# Side-chain swaps in a minibinder against a PARP catalytic domain-containing protein

The target is a PARP catalytic domain-containing protein from Pentapetalae.

Target sequence: MSRFEEFREAVKSRAADSVVDSEGKNWEENARCVADGNEVMQFHCLGSAEDGGSHGGWLFPERKGSAICTFSGSGGAHEYGGGGKGKQAMLVCRVVAGRVLKQIGFLDSLLDKRVGFDSVSGENGELLVFDSRAVLPCFLIIYSV

Starting binder sequence: GLYRITIDLRTGRVLDVEPLDADDDDDDDVTVRVSRDDDRDEYEVYLELNGVTLPPIRLPVRR

All structures and binding changes described here are computed predictions, not measurements.

## L to F at position 47, L to I at position 59

The starting design is the first template. Its strand residues L47 and L59 rest against target F139 and Y143, respectively. With both swaps, predicted affinity falls, so the template stands. F47 adds target I141 and I59 keeps Y143, but binder V30, L54 and R62 lose contacts, suggesting that the new shapes disturb packing elsewhere.

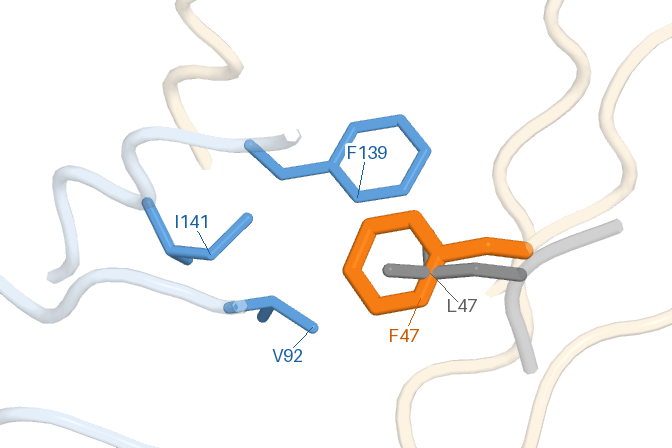
L to F at position 47 (old side chain gray, new orange), with target V92, F139 and I141 in blue. Dashes in these pictures mark polar contacts in a single prediction; the description keeps to bonds found in a majority of the models.

## L to F at position 9

Binder L9 sits in a loop against target Y143. This swap brings a large predicted loss and is dropped. F9 keeps Y143 and also reaches target S144, so the contacts alone do not explain the result; a rigid ring may fit this loop poorly.

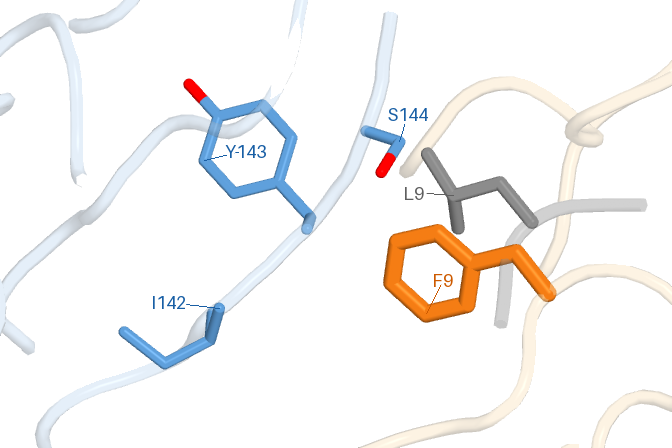
L to F at position 9, beside target I142, Y143 and S144.

## L to Q at position 2

Binder loop residue L2 nestles among target W58, P137, C138 and F139. Predicted affinity falls sharply, and leucine stays. Q2 hydrogen-bonds to the P137 backbone but packs only against W58. The new bond probably cannot repay the lost nonpolar packing.

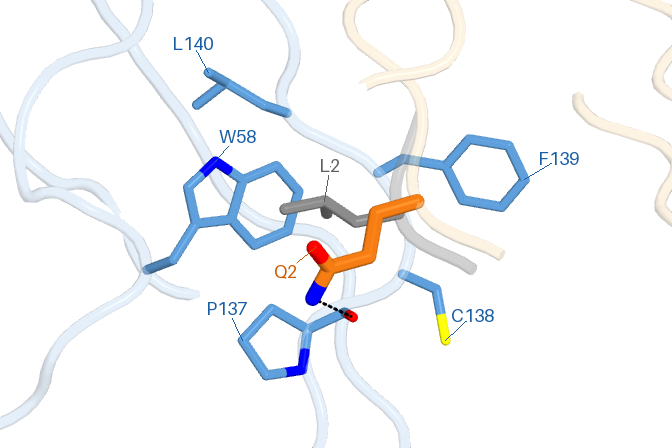
L to Q at position 2, near target W58 and P137 through L140.

## Y to F at position 3, I to V at position 57

In the binder's first strand, Y3 forms backbone hydrogen bonds with target C138 and L140 and leans on F139. I57, in the last strand, meets target F43, S74 and I141. Predicted binding is essentially unchanged, and neither swap is kept. F3 preserves the tyrosine's contacts, suggesting that the hydroxyl is dispensable, while V57 gives up S74.

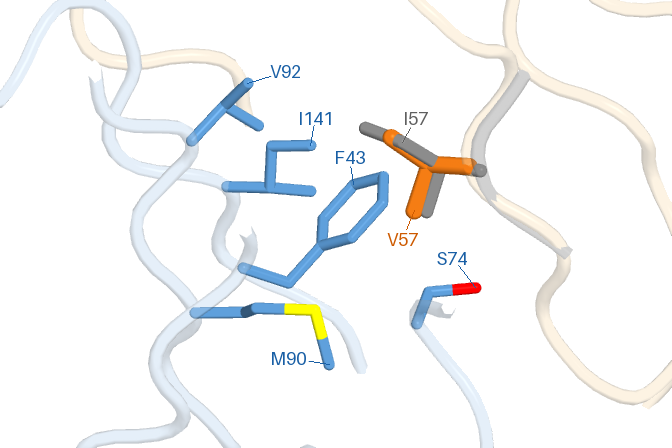
I to V at position 57, near target F43, S74 and I141.

## G to Q at position 1, L to R at position 2, P to T at position 55

In the binder's loops, G1 grazes target C138, L2 covers the patch around P137, and P55 touches M41. The calculation strongly disfavors this variant, which is discarded. Q1 remains peripheral, R2 retains only target W58, and T55 has no stable partner. Lost nonpolar packing is a likely cause, though no single swap can be blamed.

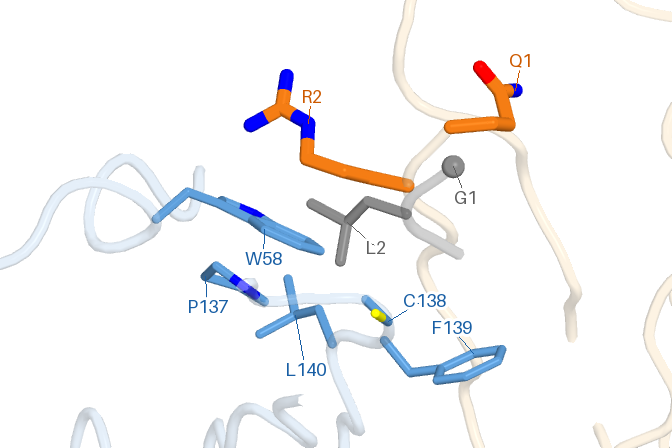
L to R at position 2 and G to Q at position 1, near target W58 and P137 through L140.

## L to V at position 47, R to H at position 62

Binder L47 touches target F139, while R62, in the terminal loop, lies against target S144 and V145. The pair is predicted to diminish binding and is set aside. Both new residues keep those partners, but binder V30 loses F139. Packing around that ring may loosen, although either swap could be responsible.

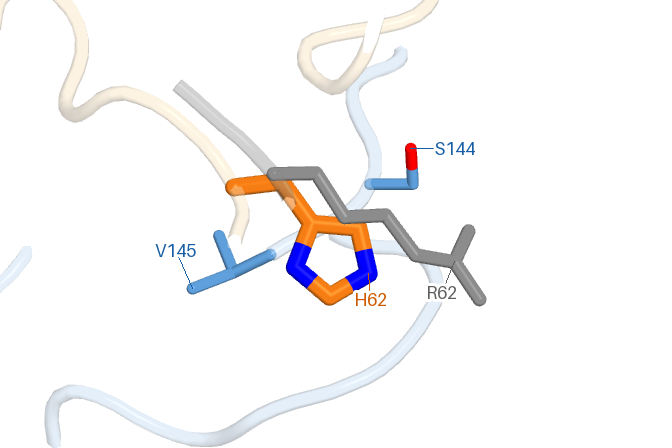
R to H at position 62, beside target S144 and V145.

## G to F at position 1, I to L at position 57

Binder G1 skims target C138, and I57 contacts target F43, S74 and I141. By the model, this variant is less likely to bind, so the template holds. F1 gains no packing, while L57 adds target V92 and binder V30 loses F139. The contacts offer no clear explanation.

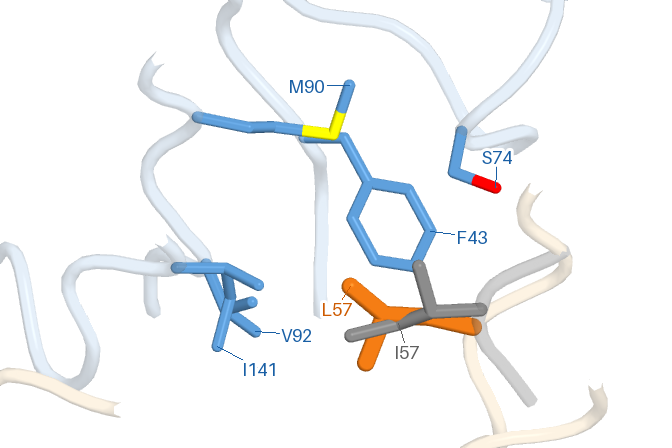
I to L at position 57, among target F43, S74, V92 and I141.

## R to E at position 62

Binder R62 meets S144 and V145 at the end of the target chain. Reversing its charge gives a predicted loss, and arginine stays. E62 touches only V145, and binder V30 again loses target F139. An acidic side chain may be unwelcome near the target's terminal carboxylate.

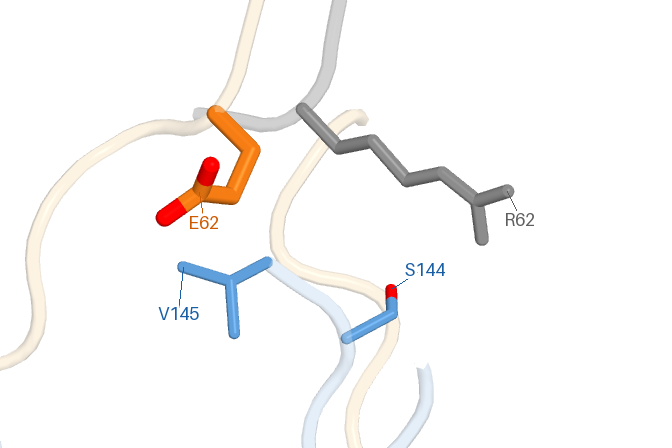
R to E at position 62, beside target S144 and V145.

## I to S at position 5, L to M at position 20, I to Y at position 57

Binder strand residue I5 packs against target F139 and I141 and pairs its backbone with L140 and I142. Binder L20, in a loop, brushes L140, while I57 meets target F43, S74 and I141. Predicted affinity falls steeply, and all three swaps are dropped. The model cannot place this variant reliably. Polar serine and bulky tyrosine could each disrupt the nonpolar center.

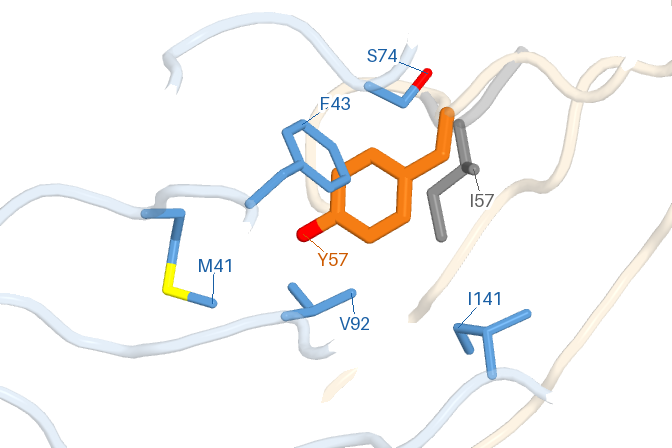
I to Y at position 57, laid onto the template's pose, near target F43, S74 and I141.

## I to V at position 5

Binder I5 lies in the middle of the paired strand, facing target F139 and I141. Predicted affinity rises, and this variant becomes the template. V5 keeps the same partners and backbone bonds, so the contacts do not explain the gain. Valine, also branched and suited to strands, may simply fit a tight space better.

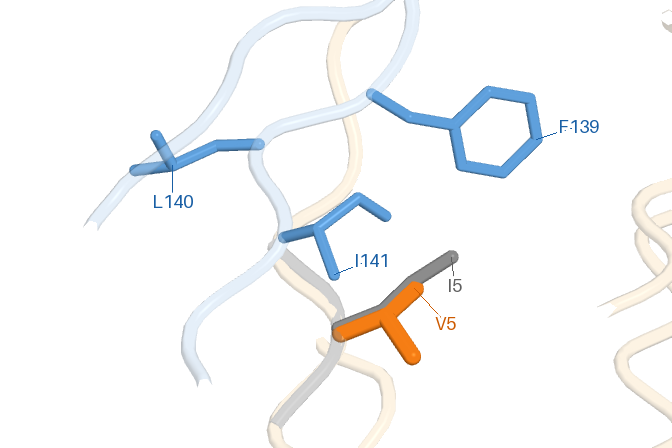
I to V at position 5, against target F139, L140 and I141.

## I to V at position 7, I to V at position 57

Binder I7 pairs its strand backbone with target I142, and I57 touches target F43, S74 and I141. Together the swaps are predicted to boost binding, and both enter the template. V7 keeps the pairing, V57 touches only F43, and binder L47 now reaches I141. Smaller side chains may let the surfaces settle together, but V57 appeared earlier in a neutral variant, and neither swap is tested alone.

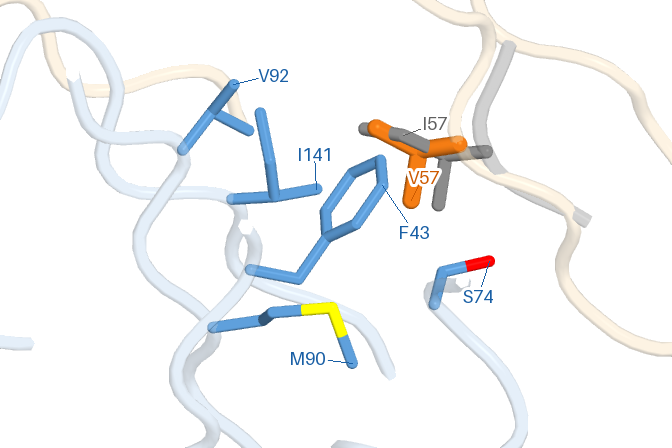
I to V at position 57, near target F43, V92 and I141.

## Y to K at position 3, L to P at position 9

Binder Y3 bonds to the target backbone and touches F139, while L9 contacts target Y143. The result is a large predicted loss, leaving the template unchanged. No dependable binding arrangement emerges. Lysine removes an aromatic ring and proline restricts the backbone; either might unsettle the strand pairing.

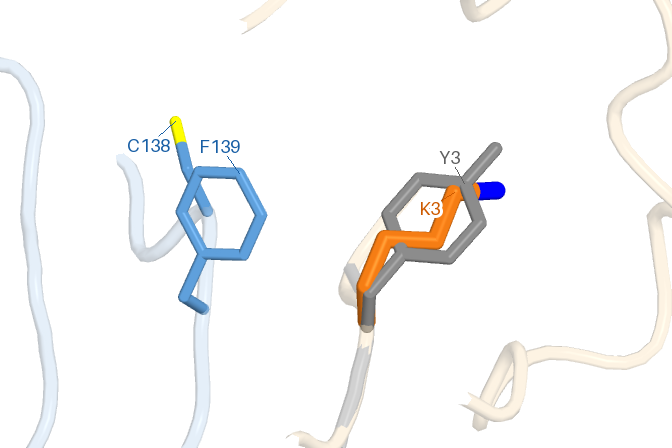
Y to K at position 3, beside target C138 and F139.

## L to Y at position 2, R to M at position 58

Binder L2 touches target W58 and P137 through F139, and the backbone of strand residue R58 hydrogen-bonds to target S74. Predicted affinity holds about level, so the template stays. Y2 trades W58 for target G56, L91 and L140, and M58 keeps the bond. A wider footprint apparently need not be a better one.

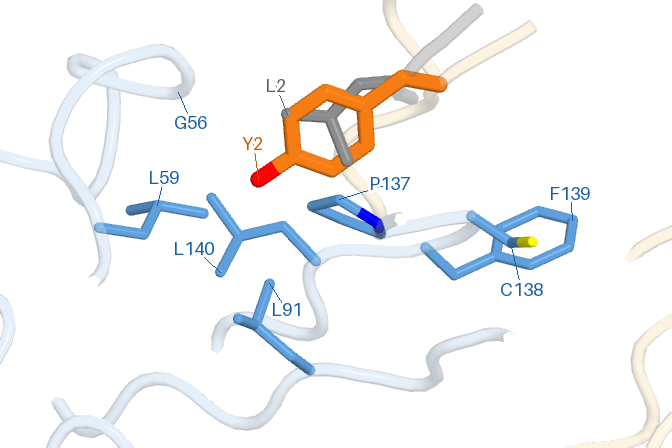
L to Y at position 2, near target G56, L91 and P137 through L140.

## T to S at position 11, L to Y at position 54, P to T at position 56

Binder strand residue L54 rests on target M41 and F139. In the binder's loops, T11 has no lasting target contact and P56 grazes target F43 and S74. The calculation favors this variant, which becomes the template. Y54 keeps both partners and adds target V92, R94 and C138, while S11 and T56 gain nothing. The broad ring is a plausible cause, though its effect is not isolated.

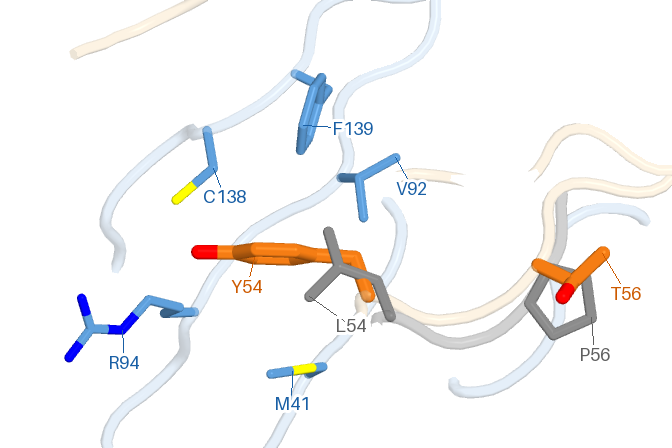
L to Y at position 54 and P to T at position 56, with target M41, V92, R94, C138 and F139.

## L to Y at position 2, V to D at position 32, R to Q at position 58

Binder L2 now touches target P137 through F139, strand residue V32 brushes F139, and R58 bonds to target S74. Predicted binding hardly moves, and no swap is retained. Y2 adds target L91 and L140, D32 makes no consistent contact, and Q58 keeps the bond. Binder L47 loses target V92 and I141, so gains and losses may cancel.

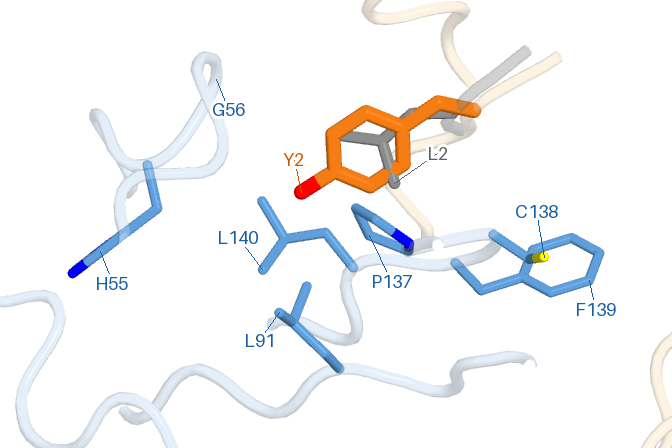
L to Y at position 2, with target G56, L91 and P137 through L140.

## L to A at position 9, Y to E at position 54

Binder L9 meets target Y143, while Y54 spans target M41, V92, R94, C138 and F139. By the model, this variant is far less likely to bind, and it is discarded. A9 merely grazes target S144, and E54 keeps only F139, with no salt bridge to R94. Both swaps remove nonpolar surface, which probably underlies the loss.

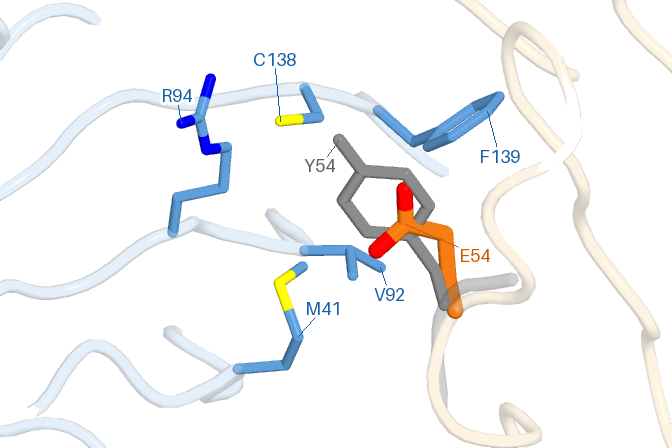
Y to E at position 54, near target M41, V92, R94, C138 and F139.

## R to S at position 58

Binder R58 hydrogen-bonds through its backbone to target S74. The swap is neutral in the calculation, and arginine remains. S58 makes the same bond, as methionine and glutamine do, suggesting that this side chain matters little.

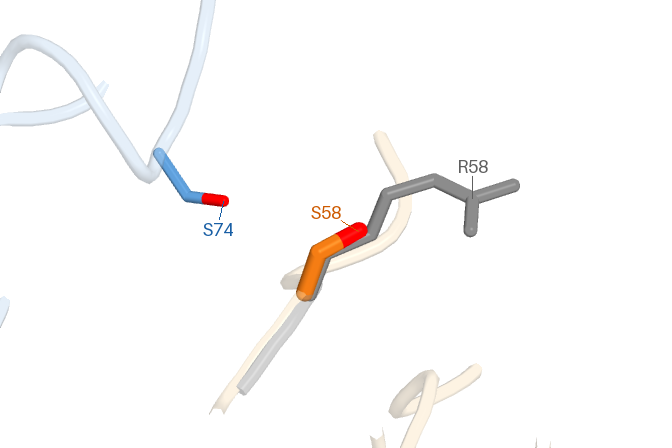
R to S at position 58, beside target S74.

## L to F at position 2, T to D at position 6, L to I at position 9

Binder L2 touches target P137 through F139, strand residue T6 rests on target I142, and L9 meets Y143. Predicted affinity falls, so the template stands. F2 and I9 broaden their contacts, but D6 nearly loses I142. Binder R4 also leaves target L140 and lies near target K87. Weaker strand packing and repulsion between these positive charges may contribute.

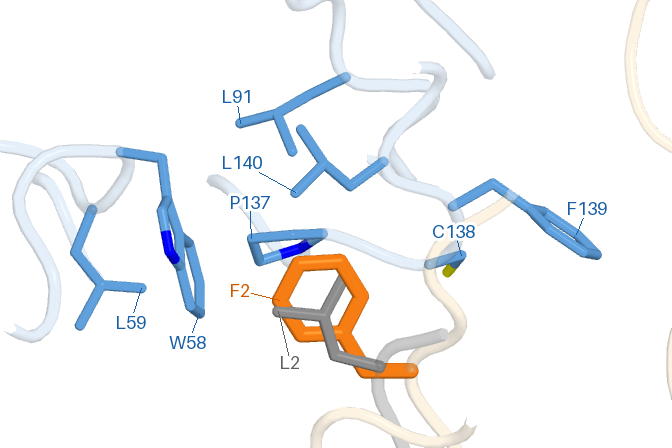
L to F at position 2, near target W58, L91 and P137 through L140.

## G to R at position 1, V to Y at position 5, V to K at position 52

Binder V5 sits against target F139 and I141, while G1 and strand residue V52 only skim target C138 and M41, respectively. These swaps are predicted to diminish binding greatly and are dropped. The binder's placement becomes uncertain. Tyrosine may overfill the space that suits valine, although the added charges could also matter.

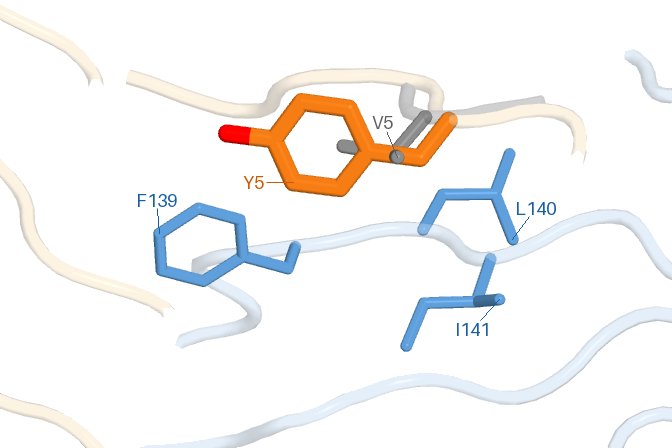
V to Y at position 5, against target F139, L140 and I141.

## What the target wants from a binder

The best design carries V5, V7, S11, Y54, T56 and V57, and shows a large predicted gain over the start.

Final binder sequence: GLYRVTVDLRSGRVLDVEPLDADDDDDDDVTVRVSRDDDRDEYEVYLELNGVTYPTVRLPVRR

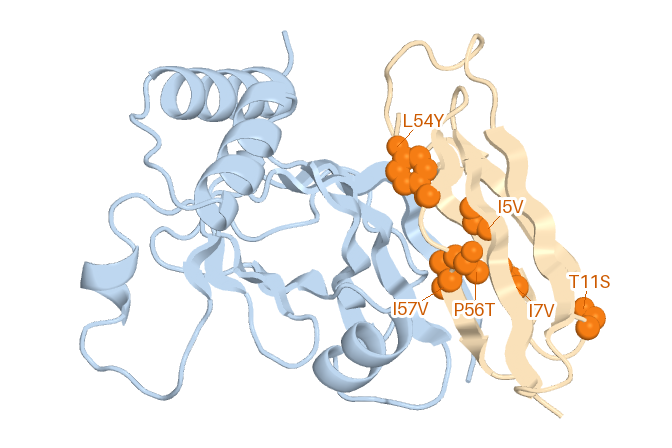
The final complex, with the target pale blue, the binder pale orange and the changed side chains as orange spheres.

The predictions favor a binder strand whose positions 3, 5 and 7 pair with the backbone of target C138, L140 and I142. Around it, binder Y3, V5, V30, L47, L49 and Y54 enclose target F139 in largely nonpolar packing. Valine at position 5 is the only individually isolated gain. Valines at 7 and 57 are favored together, as is the combination that includes tyrosine at 54.

At the edges, the calculation prefers a hydrophobic side chain at binder position 2, leucine at 9 against target Y143, and arginine over glutamate at 62. Position 58 tolerates variety, probably because its backbone makes the contact.

The predictions argue against glutamine at binder position 2 and phenylalanine at 9. Combined swaps also caution against serine or tyrosine at 5 and charged residues at 3, 6 or 54. Close nonpolar fit appears to matter more than touching additional target residues.